User: The target is L-rhamnose mutarotase from Staphylococcaceae: MNKIANVMYVKKGCYEEYKKRHDLIWPEMKEMLKNHGVSNYHIYLNEKNGELFTVLDIENQSLYSEIANHKICQEWWDYMADIMYVNSDNSPKYQLLKEVFFLE

The starting binder is a nanobody, numbered sequentially along its chain: QVQLVESGGGLVQAEGSLRLSCLVSGDLFSEATLGWYRQAPGKQREFVARISVLGTIKYADSVRGRFTISKDNSKKTLYLQMGSLQPEDTAVYYCRLLGRGAYWGQGTQVTVSS

Predicted structure:
């Protein structure tokens, strides 16, 4: 199990809507994530500026990399795109974060 | 149970117009991104138009300026007004709902004769 962290960005005024959509995450989307080795997926919002800090466990990078090509993931992006900052293909703009400390 | 029922397809001459409707049963209409896709014989299903939860509208380049997507919240109906139709617009048109789930309609045939 590897741990990864990213930051993504939700638009101002859309913080409650972001939480609502994830509280009602599609069962097919949830199952796809689990089948690709994702677990312990946390998203934290900085309400000052709309930063969304994600922390998750992945089984391996190969499975994780396949998620972006899955149709249900791309449809989730299409659904979320009006409240997030996104690339031209509606994937979320993101920045990979470096782990600087771990305490067991 | 959510159902999406398309109507308004049919046979039309080139340069003609049609209006497609998609009636959404159930309570998911108002919190959904709604759209139209189409599939011509022997081709993959392709995006046509979308209206997001917040009202942002997007069109495929091939239909921009000729097609207009709209919705009526009180009737729980999504529309596609198609103008200046050409034979290459011939396809089955599908309604798409993305919200508290992802759903397809059964499709309605549009045939544009030359």
């Amino acid at each position: 199990m590897n741990k990864i962290a990213n930051v993504m960005y939700v638009k101002k005024g859309c913080y409650e809507e972001y939480k609502k959509r994830h509280d009602l995450i599609w069962p097919e989307m949830k199952e796809m994530l689990k089948n690709h080795g994702v677990s312990n997926y946390h998203i934290y919002l900085n309400e000052k500026n709309g930063e969304l800090f994600t922390v998750l466990d992945i089984e391996n990078q190969s499975l994780y990399s396949e998620i972006a090509n899955h149709k249900i993931c791309q449809e989730w992006w299409d659904y979320m795109a009006d409240i997030m900052y996104v690339n031209s293909d509606n994937s979320p703009k993101y920045q990979l974060l470096k782990e600087v400390f771990f305490l067991e | 149970q959510v159902q999406l029922v398309e109507s308004g397809g049919g046979l039309v001459q080139a340069e003609g117009s049609l209006r497609l409707s998609c009636l959404v049963s159930g309570d998911l209409f108002s919190e959904a991104t709604l759209g139209w896709y189409r599939q011509a014989p022997g081709k993959q299903r392709e995006f046509v138009a979308r209206i997001s939860v917040l009202g942002t509208i997007k069109y495929a380049d091939s239909v921009r300026g000729r097609f207009t997507i709209s919705k009526d919240n009180s009737k729980k109906t999504l529309y596609l007004q198609m103008g200046s139709l050409q034979p290459e617009d011939t396809a089955v048109y599908y309604c798409r709902l993305l919200g508290r789930g992802a759903y397809w309609g059964q499709g309605t045939q549009v045939t544009v004769s030359s």

Where do they meet?

Expert: On a patch of helices and loops, where the target presents aromatic W26 and Y79 alongside acidic E75, D78 and D82. The binder's CDR1 reaches the target's K20, CDR2 faces D78 and D82, and CDR3 covers W26, E75 and Y79. Every structure and binding effect here is computed, with none measured. Each mutant is compared with the reference, the best design so far.

User: Is complex formation favoured or disfavoured by L98I?

Expert: Strongly disfavoured, by prediction. In CDR3, L98 rests against the target's W26 and Y79, and with isoleucine the binder has no reliable placement. Isoleucine is equally hydrophobic but branches nearer the backbone, so shape probably matters in this loop.

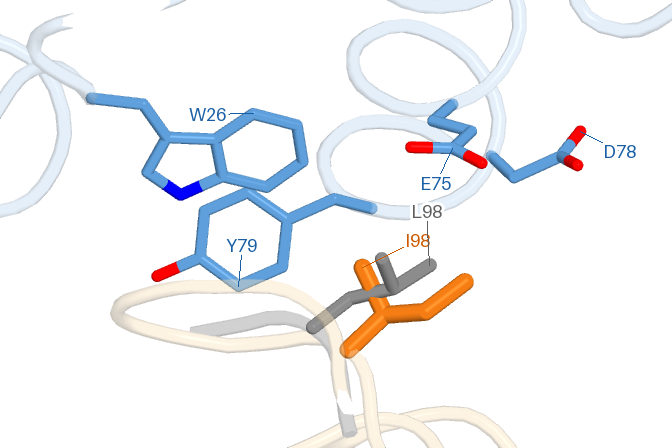
L98I near the target's W26, E75, D78 and Y79, with the old side chain gray, the new one orange and target residues blue. In every panel, a dashed line is a polar contact in that particular model; some don't hold up in repeat predictions, and the text doesn't count them.

User: Does E31L+R100V make the binder bind better?

Expert: No, predicted binding is far worse. E31 in CDR1 forms a salt bridge with the target's K20, and R100 in CDR3 lies against its L24. The swaps remove two charges and shorten the reach at 100. The mutant's pose is uncertain, and either swap could be responsible.

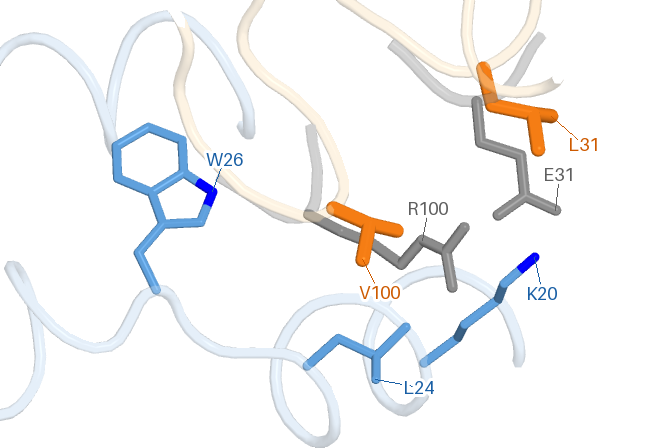
E31L and R100V with the target's K20, L24 and W26.

User: Would T33I+G101R be worth keeping?

Expert: No, modelled binding declines sharply. T33 in CDR1 only grazes the target's Y79, as G101 in CDR3 does its W26. No dependable complex emerges. Arginine may crowd a spot suited to glycine, though the effect of isoleucine can't be separated out.

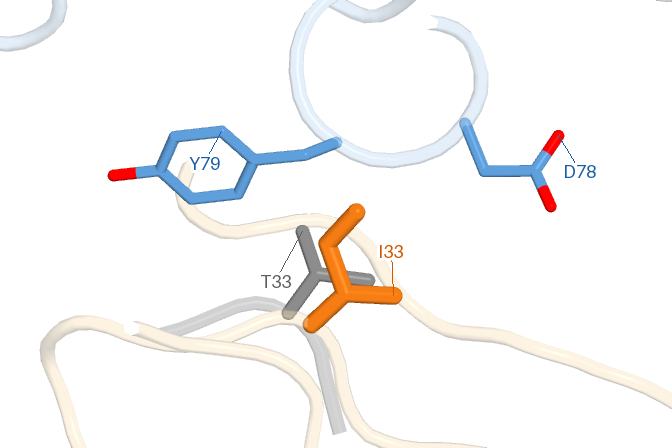
T33I beside the target's D78 and Y79.

User: Is the complex favoured by T33Y+V53I+G99A?

Expert: It is predicted to be disfavoured, though less severely than with the earlier mutants. In the reference, the backbone of V53 in CDR2 hydrogen-bonds to the target's D82, and that of G99 in CDR3 to its W26. All three swaps add bulk, which might displace those bonds, but the pose is too doubtful to tell.

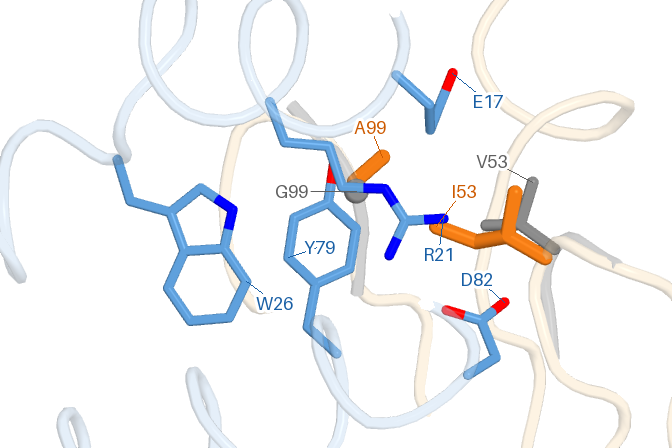
V53I and G99A with the target's E17, R21, W26, Y79 and D82.

User: Does R50F+L98D improve binding?

Expert: No, computed binding drops steeply, leaving no trustworthy pose. Phenylalanine cannot make the salt bridge between R50 in CDR2 and the target's D78. Aspartate at 98 replaces a hydrophobic contact with a negative charge near the target's E75 and D78. Both are plausible costs.

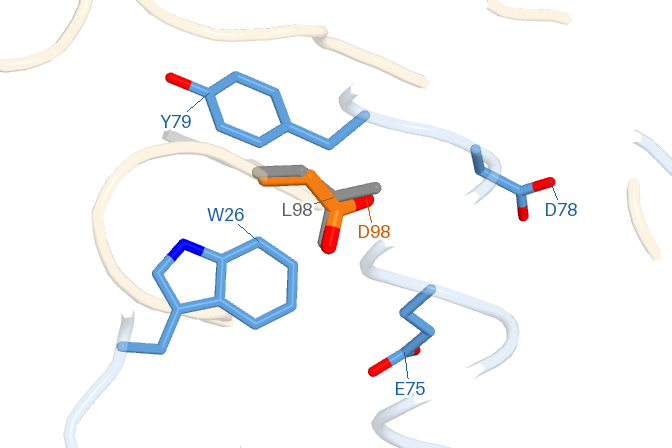
L98D laid onto the reference pose, with the target's W26, E75, D78 and Y79.

User: If V53T+G99Q+G101D were adopted, would it be worth keeping?

Expert: No, a large loss is expected. V53 and G99 supply backbone hydrogen bonds, and the mutant has no clear placement that shows whether they survive. Threonine is about valine's size, whereas the other swaps cost CDR3 two flexible glycines and bring another acid to an acidic site. That makes the loop a suspect, without isolating a cause.

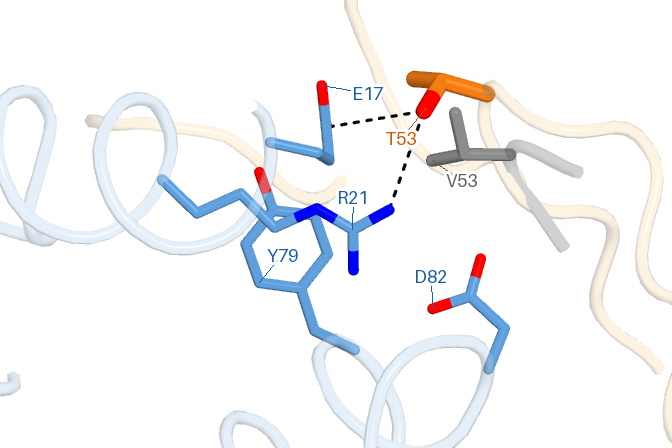
V53T with the target's E17, R21, Y79 and D82.

User: Is formation favoured or disfavoured by T33Y+S52K+G101Y?

Expert: Heavily disfavoured in the prediction, with no settled pose. S52 in CDR2 sits against the target's D82 and hydrogen-bonds to it. Lysine complements that charge but may be too long for so close a contact. The two tyrosines also put large rings where small residues were, so the blame is unresolved.

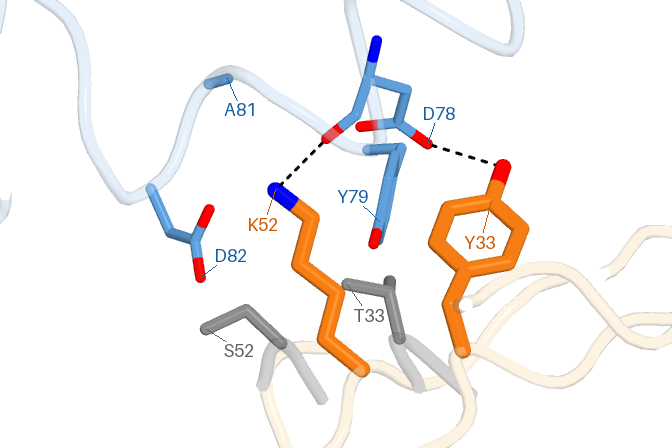
S52K and T33Y with the target's D78, Y79, A81 and D82.

User: Does L98I+G99F make it bind better?

Expert: Yes, predicted binding goes up, and this becomes the reference. F99 gives up glycine's backbone bond to the target's W26 and lies against its Y79. I98 keeps contact with W26 but trades Y79 for E75.

The wider interface shifts too. The binder's L54 meets E17, R100 meets W26, and R96 forms a salt bridge with D78, while the E31–K20 and R50–D78 bridges disappear. Since L98I alone fares badly, phenylalanine seems to enable a new arrangement, perhaps by taking over the Y79 contact. G99F is untested alone.

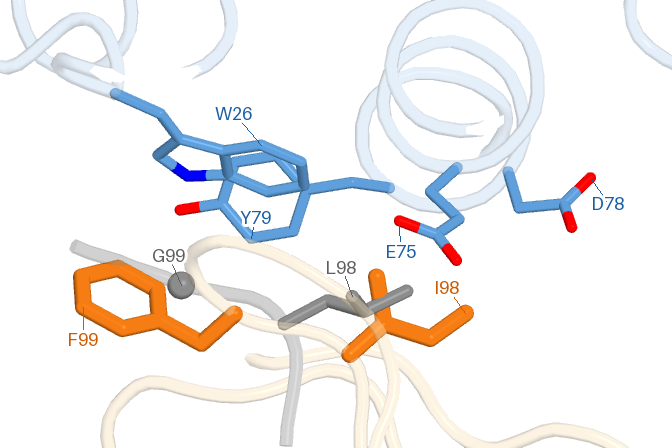
L98I and G99F with the target's W26, E75, D78 and Y79.

User: Would G101L be worth adding?

Expert: No, modelled binding falls a long way. G101 now skims the target's W26, I72 and E75, and with leucine the pose becomes unreliable. Every replacement here so far comes with a loss, suggesting that the loop needs glycine's smallness or backbone freedom.

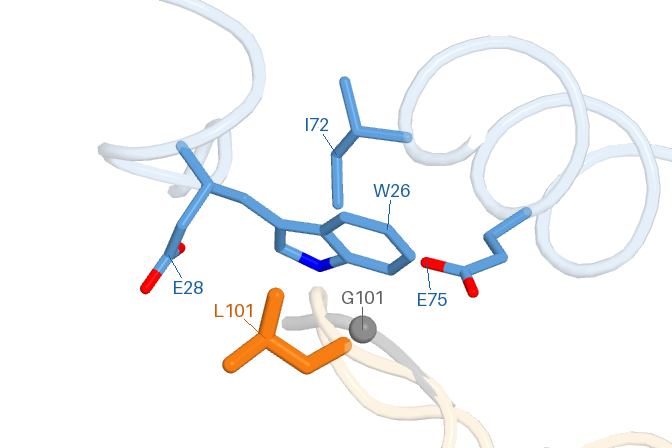
G101L laid onto the reference pose, with the target's W26, E28, I72 and E75.

User: Is the complex favoured or disfavoured by I98P?

Expert: The prediction strongly disfavours it. I98 leans on the target's W26 and E75, and the proline mutant finds no convincing fit. Proline restricts the backbone and lacks an amide hydrogen, so it may distort CDR3 just before F99.

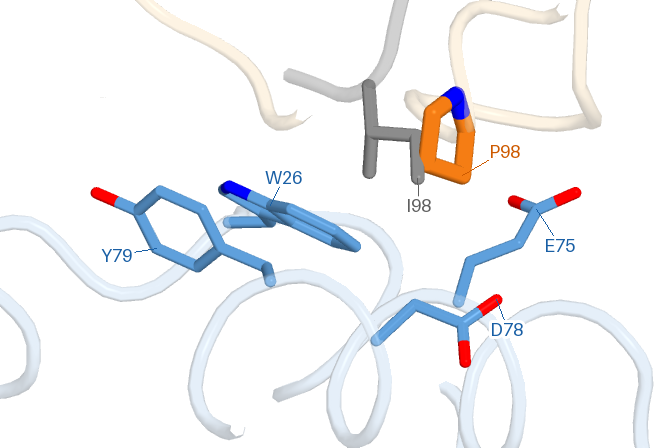
I98P with the target's W26, E75, D78 and Y79.

User: Does A102S help binding?

Expert: Yes, computed binding rises greatly, making this the reference. A102 in CDR3 simply rests against the target's E75, whereas S102 hydrogen-bonds to it through both backbone and side chain. A small hydroxyl is a natural partner for a carboxylate, and the gain apparently outweighs I98 losing contact with the target's W26.

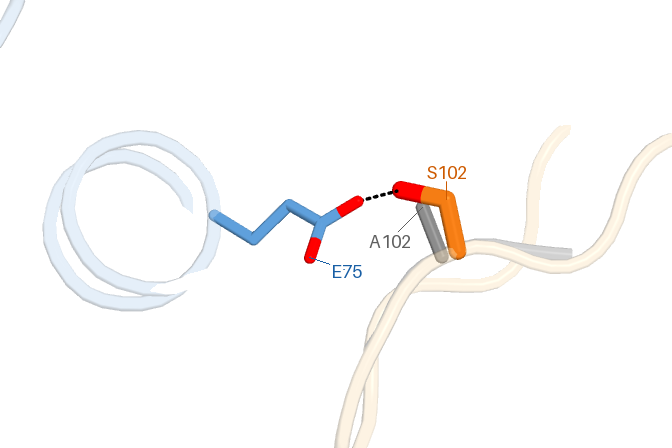
A102S beside the target's E75.

User: Would V53T be worth keeping by itself?

Expert: Not especially; predicted binding hardly changes, so the reference stands. V53 lightly brushes the target's E17, R21 and Y79. Threonine adds a hydrogen bond to R21, while the binder's I98 loses contact with the target's D78. These may offset each other, or an exposed bond may gain little over bonding to water.

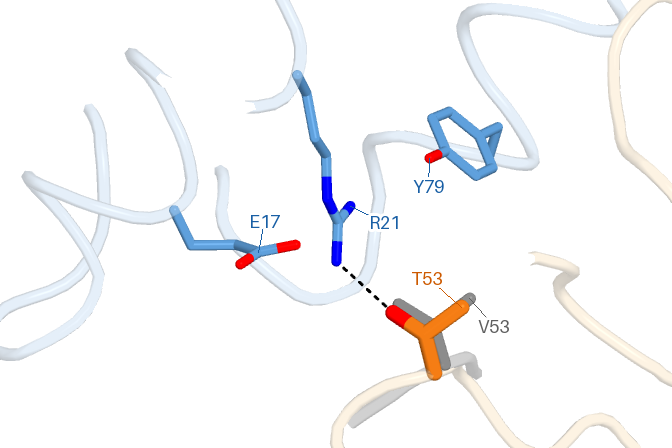
V53T with the target's E17, R21 and Y79.

User: Is formation favoured by R50L+S102A?

Expert: No, it is expected to be strongly disfavoured. R50 has only faint contact with the target's D78 and N90, and L50 has no lasting contact. A102 retains the backbone bond to the target's E75 but loses the side-chain one. The binder's I98 regains W26 but leaves D78, and its T56 leaves D82. Undoing the helpful serine swap probably explains much of the loss, though R50L may contribute.

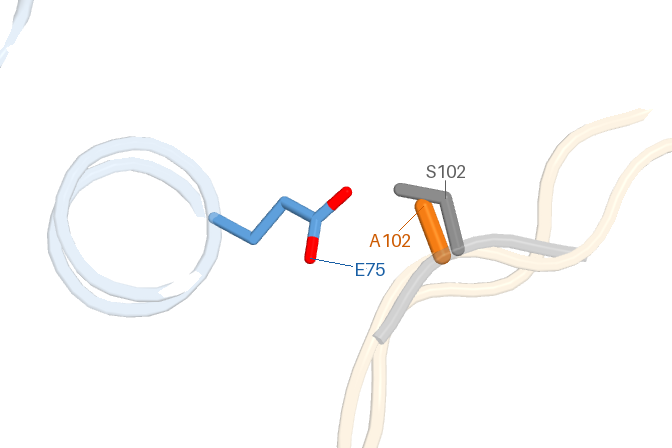
S102A beside the target's E75.

User: Does E31D+T33L+V53T give better binding?

Expert: Yes, modelled binding improves, and the reference takes all three. E31 and T33 are marginal contacts beforehand. Now D31 makes a backbone hydrogen bond with the target's Y79, L33 nestles against its D78 and Y79, and T53 hydrogen-bonds to its R21. The binder's R96 gains a salt bridge with E75, while I98 loses D78. V53T alone is about neutral, so the gain probably involves the CDR1 swaps, which can't be credited individually.

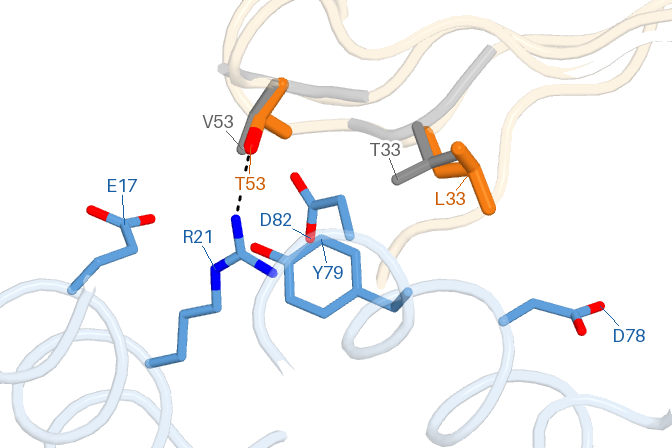
V53T and T33L with the target's E17, R21, D78, Y79 and D82.

User: Would S52R be worth adopting?

Expert: No, predicted binding declines steeply. Serine holds the target's D82 at close range with a hydrogen bond, and arginine leaves the complex poorly defined. As with the earlier lysine, the likely lesson is that an opposite charge doesn't help when the side chain is too long to fit.

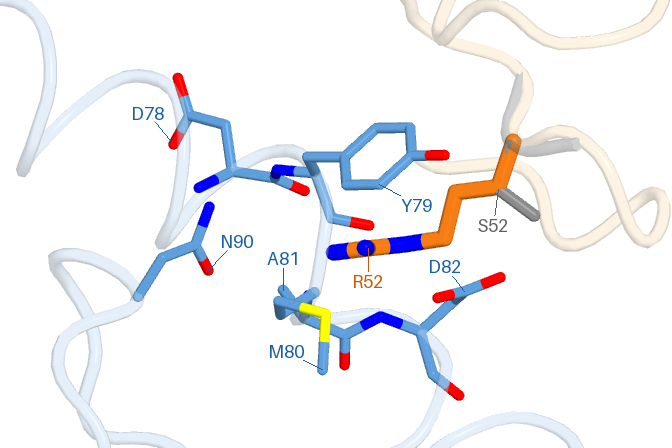
S52R laid onto the reference pose, with the target's D78, Y79, M80, A81, D82 and N90.

User: Is the complex favoured or disfavoured by L33F+K58D?

Expert: Greatly disfavoured, as computed, and no credible pose remains. L33 fits against the target's D78 and Y79, where a rigid ring may be too bulky. K58 in CDR2 just reaches the target's S88 and N90, and aspartate reverses its charge near an acidic surface. Either could do the damage.

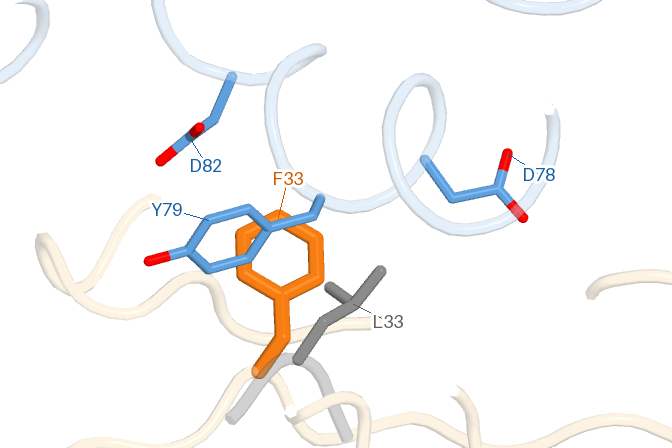
L33F with the target's D78, Y79 and D82.

User: Which design comes out best overall?

Expert: The one carrying E31D+T33L+V53T+L98I+G99F+A102S, with a confidently modelled interface and far better predicted binding than the start: QVQLVESGGGLVQAEGSLRLSCLVSGDLFSDALLGWYRQAPGKQREFVARISTLGTIKYADSVRGRFTISKDNSKKTLYLQMGSLQPEDTAVYYCRLIFRGSYWGQGTQVTVSS

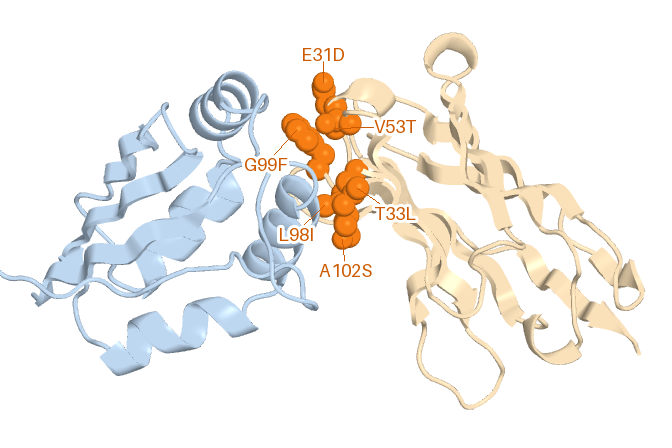
The final complex, with the target pale blue, the binder pale orange and side chains that differ from the start as orange spheres.

User: What does this target want from a binder?

Expert: The predictions favour hydrophobic cover for its aromatic residues and well-fitted polar partners for its acids. In CDR3, that means aromatic F99 against the target's W26 and Y79, accompanied by I98. The target's E75 takes a hydrogen bond from the small hydroxyl of S102, the clearest single gain, and a salt bridge from R96. The long, basic R100 spans the target's W26 and P27 and pairs with its E28.

In CDR1, the favoured combination has aliphatic L33 against the target's D78 and Y79, with a backbone bond between D31 and Y79. In CDR2, short, polar S52 holds the target's D82, supported by T56, while L54 meets its E17. The bond from T53 to the target's R21 adds little alone.

The predictions argue against replacing G101, placing long basic residues at 52, or putting proline at 98. Rings at 33 and aspartate at 98 are also suspect, though seen only in combinations. Context matters as well: I98 is disfavoured next to G99, yet belongs to the best design next to F99.